Binder replacements at the arginine-rich, hydrophobic strand face of an SH3-like domain

The site poses a mixed chemical problem. Several arginines stand among leucine, valine and proline side chains on neighbouring strands, so a binder has to bury greasy surface while giving the positive charges acceptable partners. The target is the histone acetyltransferase Rv0428c-like SH3 domain-containing protein from Actinomycetes, and the binder is a 68-residue miniprotein. All structures and binding outcomes here are computed predictions; none has been measured.

Target sequence: MYVVRITPADAGARVSIRRRVAGPLPLTDVVGELLSWTDHCLTIRTRDGSIVRVAETDLVAGRRVPPQPVRRSSSEQAAGQTEANPQ
Starting binder sequence: GVTIIRDPKKSQLIVFRNGRPLGALPVEERDVTREFLLPLLPASDHKEALKIFDKTFEAAVAAEEANN

Predicted starting complex, target first:
């Protein structure tokens, strides 16, 4: 059974929602930061930076999810350490 | 039965039951992607679906990491 467990007050939180879409695939899920929920429309920023708008009338289910894990691959220390062999 | 197919262009897993598409799950963390899997399916299919999901999800994550 589908339940919408988010409200406009959840703006700023990461959410996972299920929504109706046109076409042969009846439902799709969207995961991302809920940027706003105003004028009966949810605006969600996905992981790749895309913006998805979902009409409230198409919203079937939704909940908060944990914040996206942060990748640390490029923030390596630039600590140059000269390796010195003892004489 | 249950079938889950990866759509790499959209980074999604598409769930089928008896050949009919039911929904698409975005590939995220395992727990997040799995959250809405079981509600697509009757309880009698849940054990099978979880087995198929685990294998399909691991392959999807591996393929996306290889693609950088």
């Amino acid at each position: 059974m589908y339940v919408v467990r988010i409200t406009p007050a959840d703006a700023g939180a990461r959410v996972s929602i299920r929504r109706r879409v046109a076409g042969p695939l009846p439902l799709t899920d969207v995961v991302g930061e809920l940027l706003s929920w105003t004028d009966h429309c949810l605006t969600i920023r996905t992981r790749d930076g895309s913006i998805v708008r979902v009409a409230e009338t198409d919203l079937v289910a939704g909940r908060r999810v944990p914040p996206q894990p942060v990748r640390r691959s490029s923030s390596e220390q630039a600590a140059g350490q000269t390796e010195a062999n003892p004489q | 039965g249950v079938t889950i197919i990866r759509d790499p262009k959209k980074s999604q897993l598409i769930v089928f039951r008896n050949g009919r598409p039911l929904g698409a799950l975005p590939v995220e963390e395992r727990d997040v992607t799995r959250e809405f899997l079981l509600p697509l399916l009757p309880a009698s299919d849940h054990k099978e679906a979880l087995k198929i999901f685990d294998k399909t999800f691991e392959a999807a994550v591996a393929a996306e990491e290889a693609n950088n």

In the starting model, binder strand 3 lies along the target's strands. Binder A24 makes backbone hydrogen bonds with target L27 and D29, P21 sits against target L25, and P26 covers target D29 and V31. Next to this strand, binder E28 forms salt bridges with target R14 and R47, and E29 forms one with R14. Binder E35 pairs with target R63, while F36, in a loop, rests against target S16, R18 and D29. The starting design is the first current lead.

The first mutant carries two strand 3 replacements, L25→Y and P26→Y. Together they probably impair binding, and by a large margin. In the current lead, binder L25 has only slight contact with target R18 and D29, whereas P26 packs against D29 and V31. The mutant has no dependable predicted placement, so its new contacts cannot be read. Two bulky aromatic rings may be too much for this stretch, but the pair does not show which one matters.

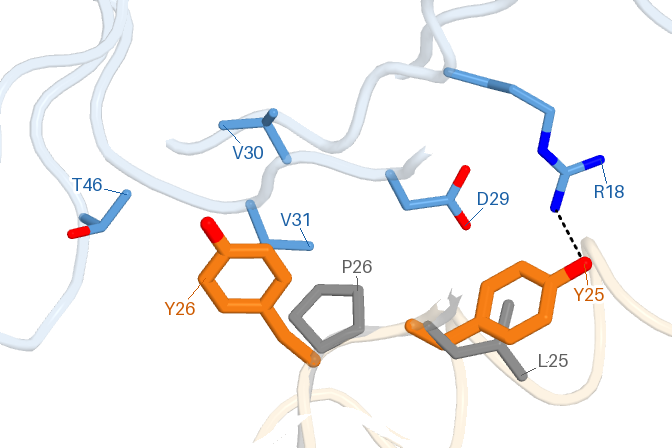
Close-up of binder L25→Y and P26→Y near target R18, D29, V30 and V31, with the old side chains gray, the new ones orange and the target's residues blue. Only one of the repeated predictions is pictured each time, with dashes for its possible hydrogen bonds; the description keeps to bonds found in a majority of the models.

The next mutant combines I14→M on strand 2 with E35→K on helix 1. In this binder, the pair sharply reduces predicted binding relative to the current lead. M14 gains packing on target L25, which I14 only grazes. At position 35, the salt bridge to target R63 is lost and a lysine now sits close to that arginine. Repulsion between like charges is a plausible reason for the loss, although the two replacements are not separated.

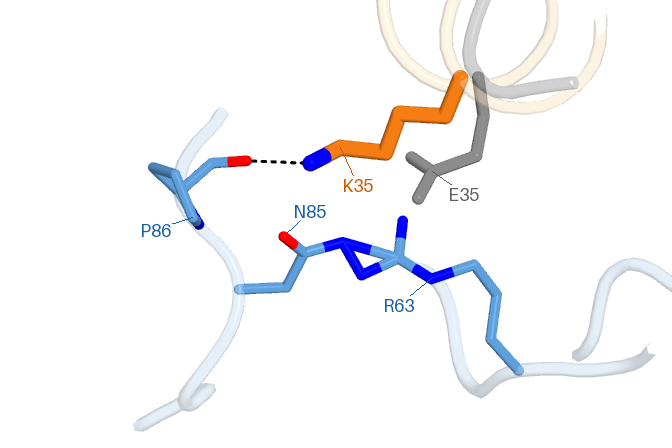
Close-up of binder E35→K with target R63, N85 and P86.

A24→P and F36→E come next, on strand 3 and in the loop after helix 1. According to the structural model, this mutant binds the target far less well than the current lead. A24 had supplied backbone hydrogen bonds to target L27 and D29, and F36 had packed on S16, R18 and D29. No reliable pose is predicted for the mutant. Proline lacks the backbone N–H of other residues, which may disturb the strand pairing, but the contribution of F36→E remains unknown.

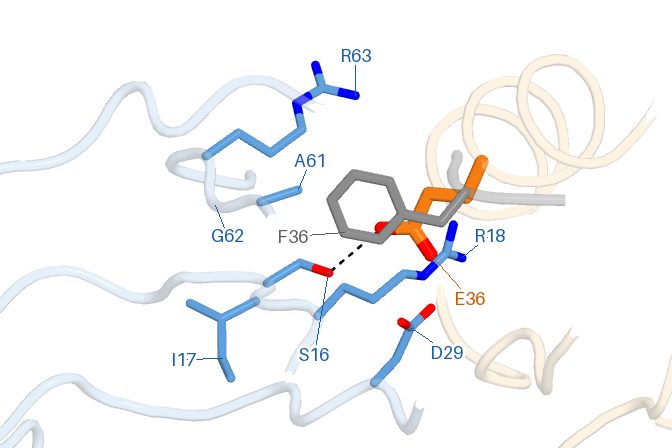
Close-up of binder F36→E with target S16, I17, R18, D29, A61, G62 and R63.

The following mutant pairs R6→Y on strand 1 with F36→W in the loop. On the target: a probable improvement, and a large one. Residue 6 has no steady target contact before or after. W36 keeps the packing of F36 on target S16, R18 and D29, along with its backbone hydrogen bond to R18, and adds Y2, I17, A61 and G62. The larger aromatic surface is a reasonable explanation, though R6→Y is not tested alone. Both replacements are carried forward in the new current lead.

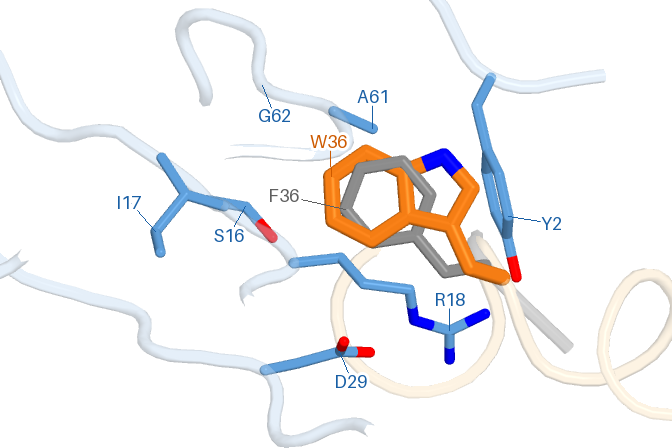
Close-up of binder F36→W with target Y2, S16, I17, R18, D29, A61 and G62.

G23→A on strand 3 and R30→E on helix 1 are then added. This mutant vs. the current lead: predicted stronger, by a plain margin. G23 only grazes target L25 and L27, while the added methyl group of A23 packs on L27. Residue 30 has no steady contact in either form. The small gain in hydrophobic contact may help, but the model does not isolate it from the change of charge at position 30. Both replacements are kept, and this mutant becomes the current lead.

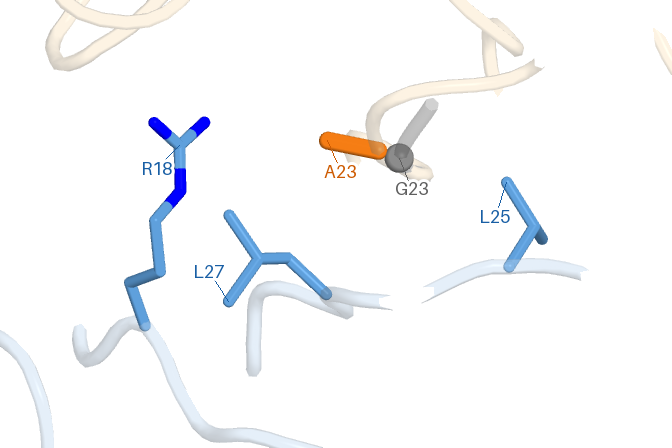
Close-up of binder G23→A with target R18, L25 and L27.

Next, A24→S on strand 3 is combined with W36→T in the loop. The pair probably impairs binding severely. S24 retains the backbone hydrogen bonds to target L27 and D29. T36 likewise keeps the backbone bond to R18 but loses all the side-chain packing that W36 made on Y2, S16, I17, R18, A61 and G62. Binder L25 gains packing on D29. The small, polar threonine probably leaves too much of this surface uncovered, though A24→S may also contribute.

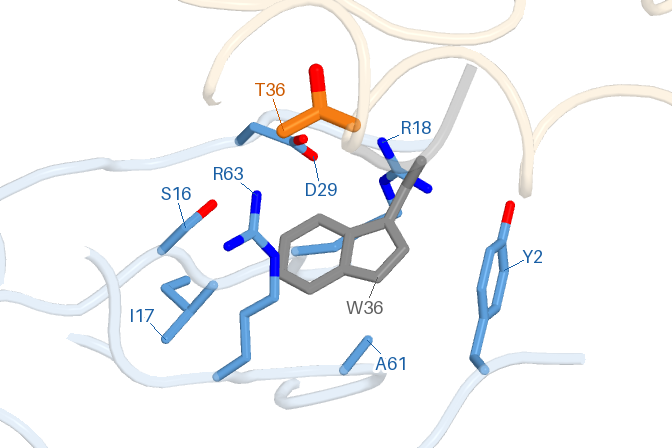
Close-up of binder W36→T with target Y2, S16, I17, R18, D29, A61 and R63.

Another mutant returns two positions to their starting residues, E30→R and W36→F. In this binder, the combination does not clearly alter predicted binding, and the current lead is retained. F36 gives up target Y2, A61 and G62 but still packs on S16, I17 and R18, reaches R63, and keeps its backbone bond to R18. Nearby contacts shift in both directions. An aromatic ring at position 36 may preserve enough of the packing, while residue 30 still has no steady contact.

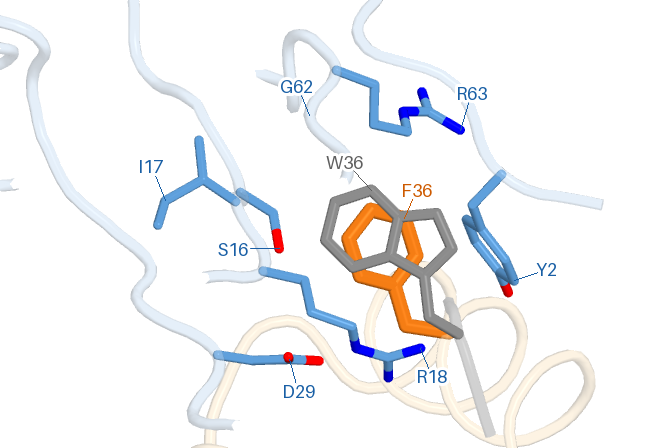
Close-up of binder W36→F with target Y2, S16, I17, R18, D29, G62 and R63.

P21→F on strand 3 and L40→R in the loop form the next mutant. According to the structural model, they greatly decrease binding to the target. In the current lead, P21 packs on target L25 and L40 packs on target R18. The mutant lacks a trustworthy pose, so the fate of those contacts is uncertain. An arginine replacing a greasy residue beside target R18 would bring like charges together, a possible cause that does not exclude a cost from F21.

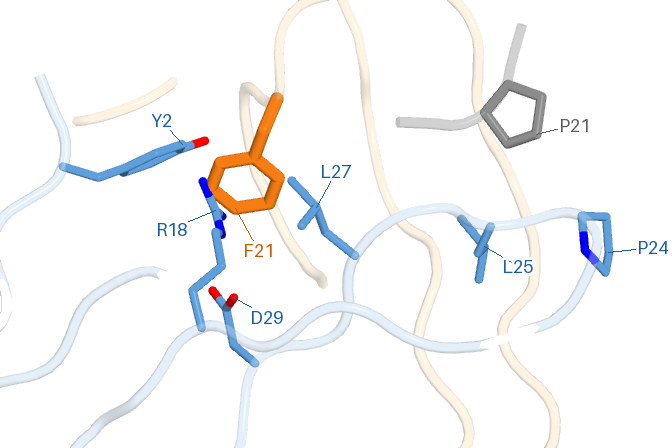
Close-up of binder P21→F, laid onto the earlier design's pose, with target Y2, R18, P24, L25, L27 and D29.

W36→F is tried again, this time with E30→K. On the target: a probable impairment of plain size. F36 packs on S16, I17 and R63 and keeps its backbone bond to R18, but the packing on Y2, R18, A61 and G62 is gone. Binder E28 also loses its salt bridge to target R47, and V32 no longer packs on V31. Less aromatic coverage could explain the drop, yet the same W36→F gave a near tie beside E30→R, so the reason is unsettled.

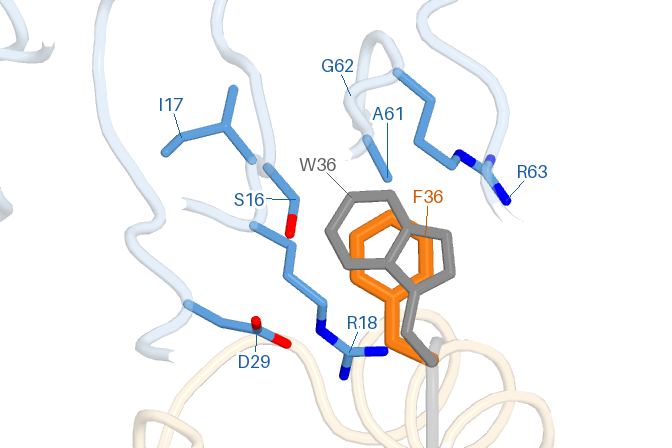
Close-up of binder W36→F with target S16, I17, R18, D29, A61, G62 and R63.

Two neighbouring strand 3 residues change next, L22→V and A23→L. This mutant vs. the current lead: predicted far weaker. V22 makes the same slight contacts as L22, with target L25, P26 and L27. L23 packs on R18 as well as L27, so it touches more than A23 does. Elsewhere, however, binder V27 loses its backbone bond to target R47, E35 loses packing on R63, and L40 loses packing on R18. The bulkier L23 may shift the binder at the expense of these contacts.

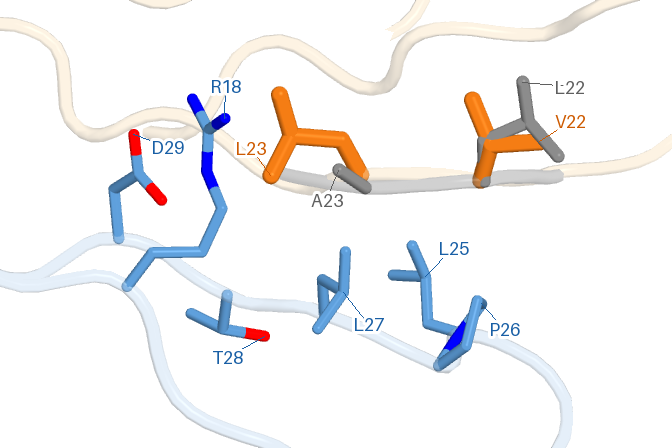
Close-up of binder L22→V and A23→L with target R18, L25, P26, L27, T28 and D29.

P21→V and P26→V replace both strand 3 prolines. The pair probably makes no real difference to binding, and the current lead stands. V21 still packs on target L25. V26 still packs on D29, although the contact with V31 is lost. Valine is, like proline, compact and nonpolar, which may be why the exchange is tolerated.

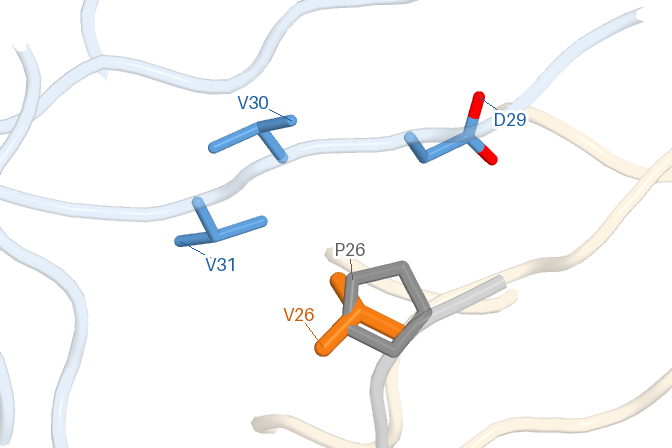
Close-up of binder P26→V with target D29, V30 and V31.

The next mutant joins A23→R on strand 3 to E28→S in the loop that follows. In this binder, the two replacements greatly reduce predicted binding. A23 packs on target L27 in the current lead, while E28 bridges R14 and R47 and packs on V31. The mutant's pose cannot be trusted. Serine carries no charge to pair with the two arginines, a likely handicap, but the long, charged R23 may be just as important.

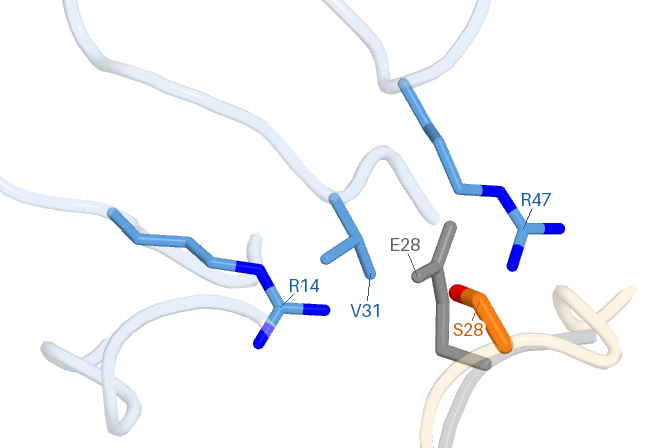
Close-up of binder E28→S, laid onto the earlier design's pose, with target R14, V31 and R47.

L25→Y reappears, now beside P26→R. According to the structural model, this mutant binds the target much more weakly than the current lead. Y25 gains packing on target D29, but R26 only grazes D29 and loses V31, and binder E29 loses its salt bridge to target R14. Opposite charge at D29 does not rescue the mutant. Weaker hydrophobic cover over V31 is one possible reason.

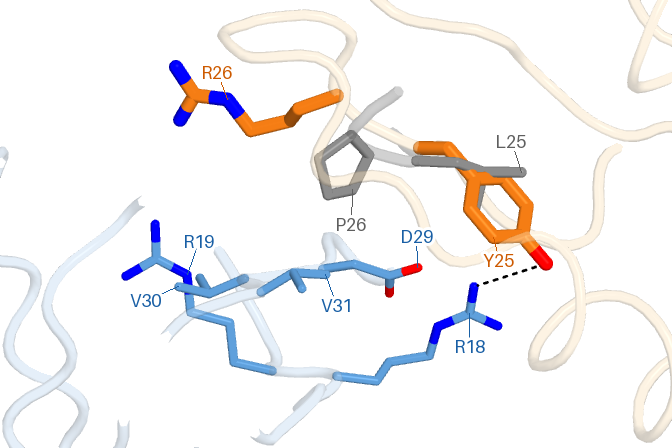
Close-up of binder L25→Y and P26→R with target R18, R19, D29, V30 and V31.

P26→Q and E28→D follow. On the target: a probable impairment, again large. Q26 makes only slight contact with target D29, V30 and V31. D28 keeps the salt bridge to R14 but loses the one to R47 and the packing on V31. Binder V32 also loses its packing on V31 and V65. Aspartate's shorter side chain may not serve both arginines, while polar Q26 covers the valine poorly; the pair leaves their shares unresolved.

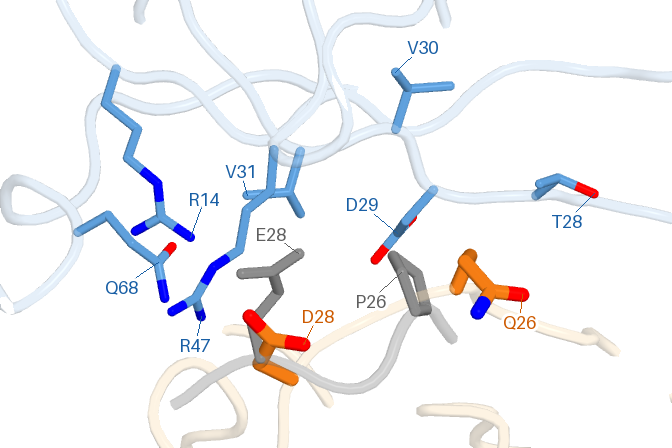
Close-up of binder P26→Q and E28→D with target R14, T28, D29, V30, V31, R47 and Q68.

The next mutant carries L25→H on strand 3 and W36→L in the loop. This mutant vs. the current lead: predicted far weaker. W36 has broad packing across target Y2, S16, I17, R18, A61 and G62, whereas L25 has only slight contact with R18 and D29. No dependable pose is available for the mutant. Leucine is hydrophobic but lacks an aromatic ring, so it may not replace tryptophan's coverage; H25 could also be at fault.

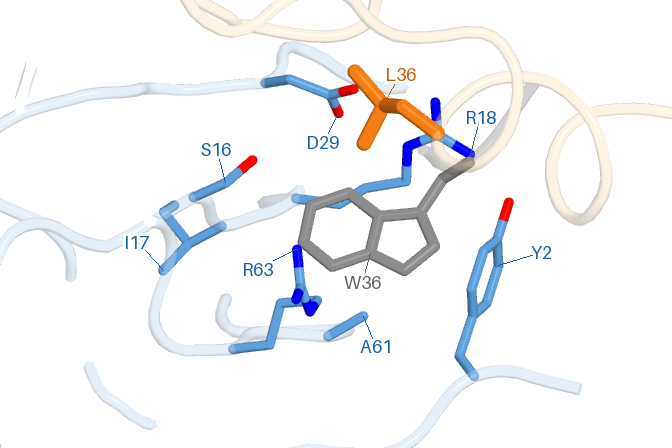
Close-up of binder W36→L, laid onto the earlier design's pose, with target Y2, S16, I17, R18, D29, A61 and R63.

L22→F on strand 3 is paired with P39→K in the loop. The two probably impair binding, by a plain margin. F22 gains backbone hydrogen bonding with target L27. K39 loses the packing of P39 on target Y2 and only grazes M1 and R18. Binder V32 and E35 also lose packing, on V31 and R63 respectively. Exchanging a nonpolar contact for a positive charge near R18 is a plausible drawback, though F22 may share the blame.

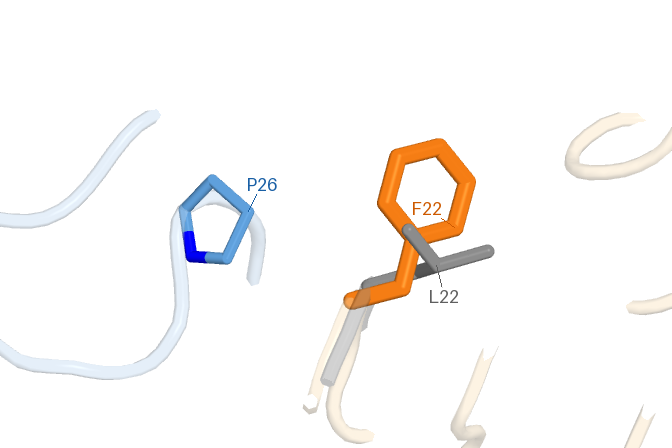
Close-up of binder L22→F with target P26.

The overall best is therefore the mutant that combines R6→Y, F36→W, G23→A and R30→E. It is predicted to bind far better than the starting design.

Final binder sequence: GVTIIYDPKKSQLIVFRNGRPLAALPVEEEDVTREWLLPLLPASDHKEALKIFDKTFEAAVAAEEANN

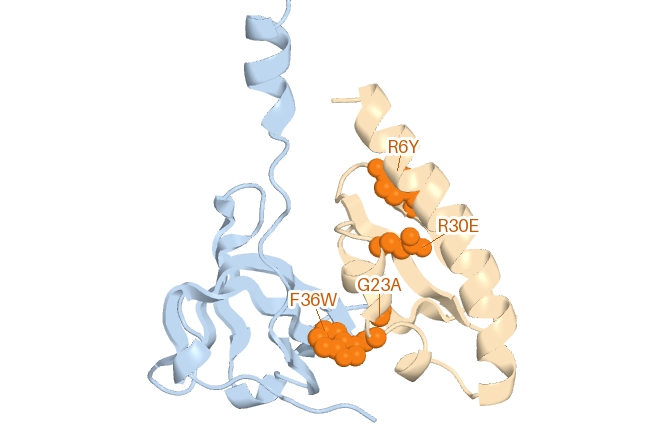
The whole final complex, with the target pale blue, the binder pale orange and the side chains that differ from the start shown as orange spheres.

Taken together, the predictions favor a binder that pairs its strand with the target and surrounds that strand with compact hydrophobic and negatively charged side chains. Position 36 favors an aromatic residue over target S16, I17 and R18: tryptophan gives the widest coverage and phenylalanine sometimes comes close, while the mutants with threonine, leucine or glutamate there all fare far worse. Position 23 appears to want a small residue such as alanine against target L27, not leucine or arginine. Positions 21 and 26 accept proline or valine; tyrosine, arginine and glutamine at 26 appear only in much weaker mutants, as does phenylalanine at 21.

Glutamate suits position 28, where it reaches both target R14 and R47, and position 35, where it pairs with R63. At position 24, the backbone bonds to target L27 and D29 are worth protecting, though keeping them is not sufficient. The things to avoid are added positive charge near the target's arginines, bulk along strand 3, and polar substitutes for hydrophobic packing. Most of these replacements were made in pairs, so the lessons are best held as likely preferences, not settled rules.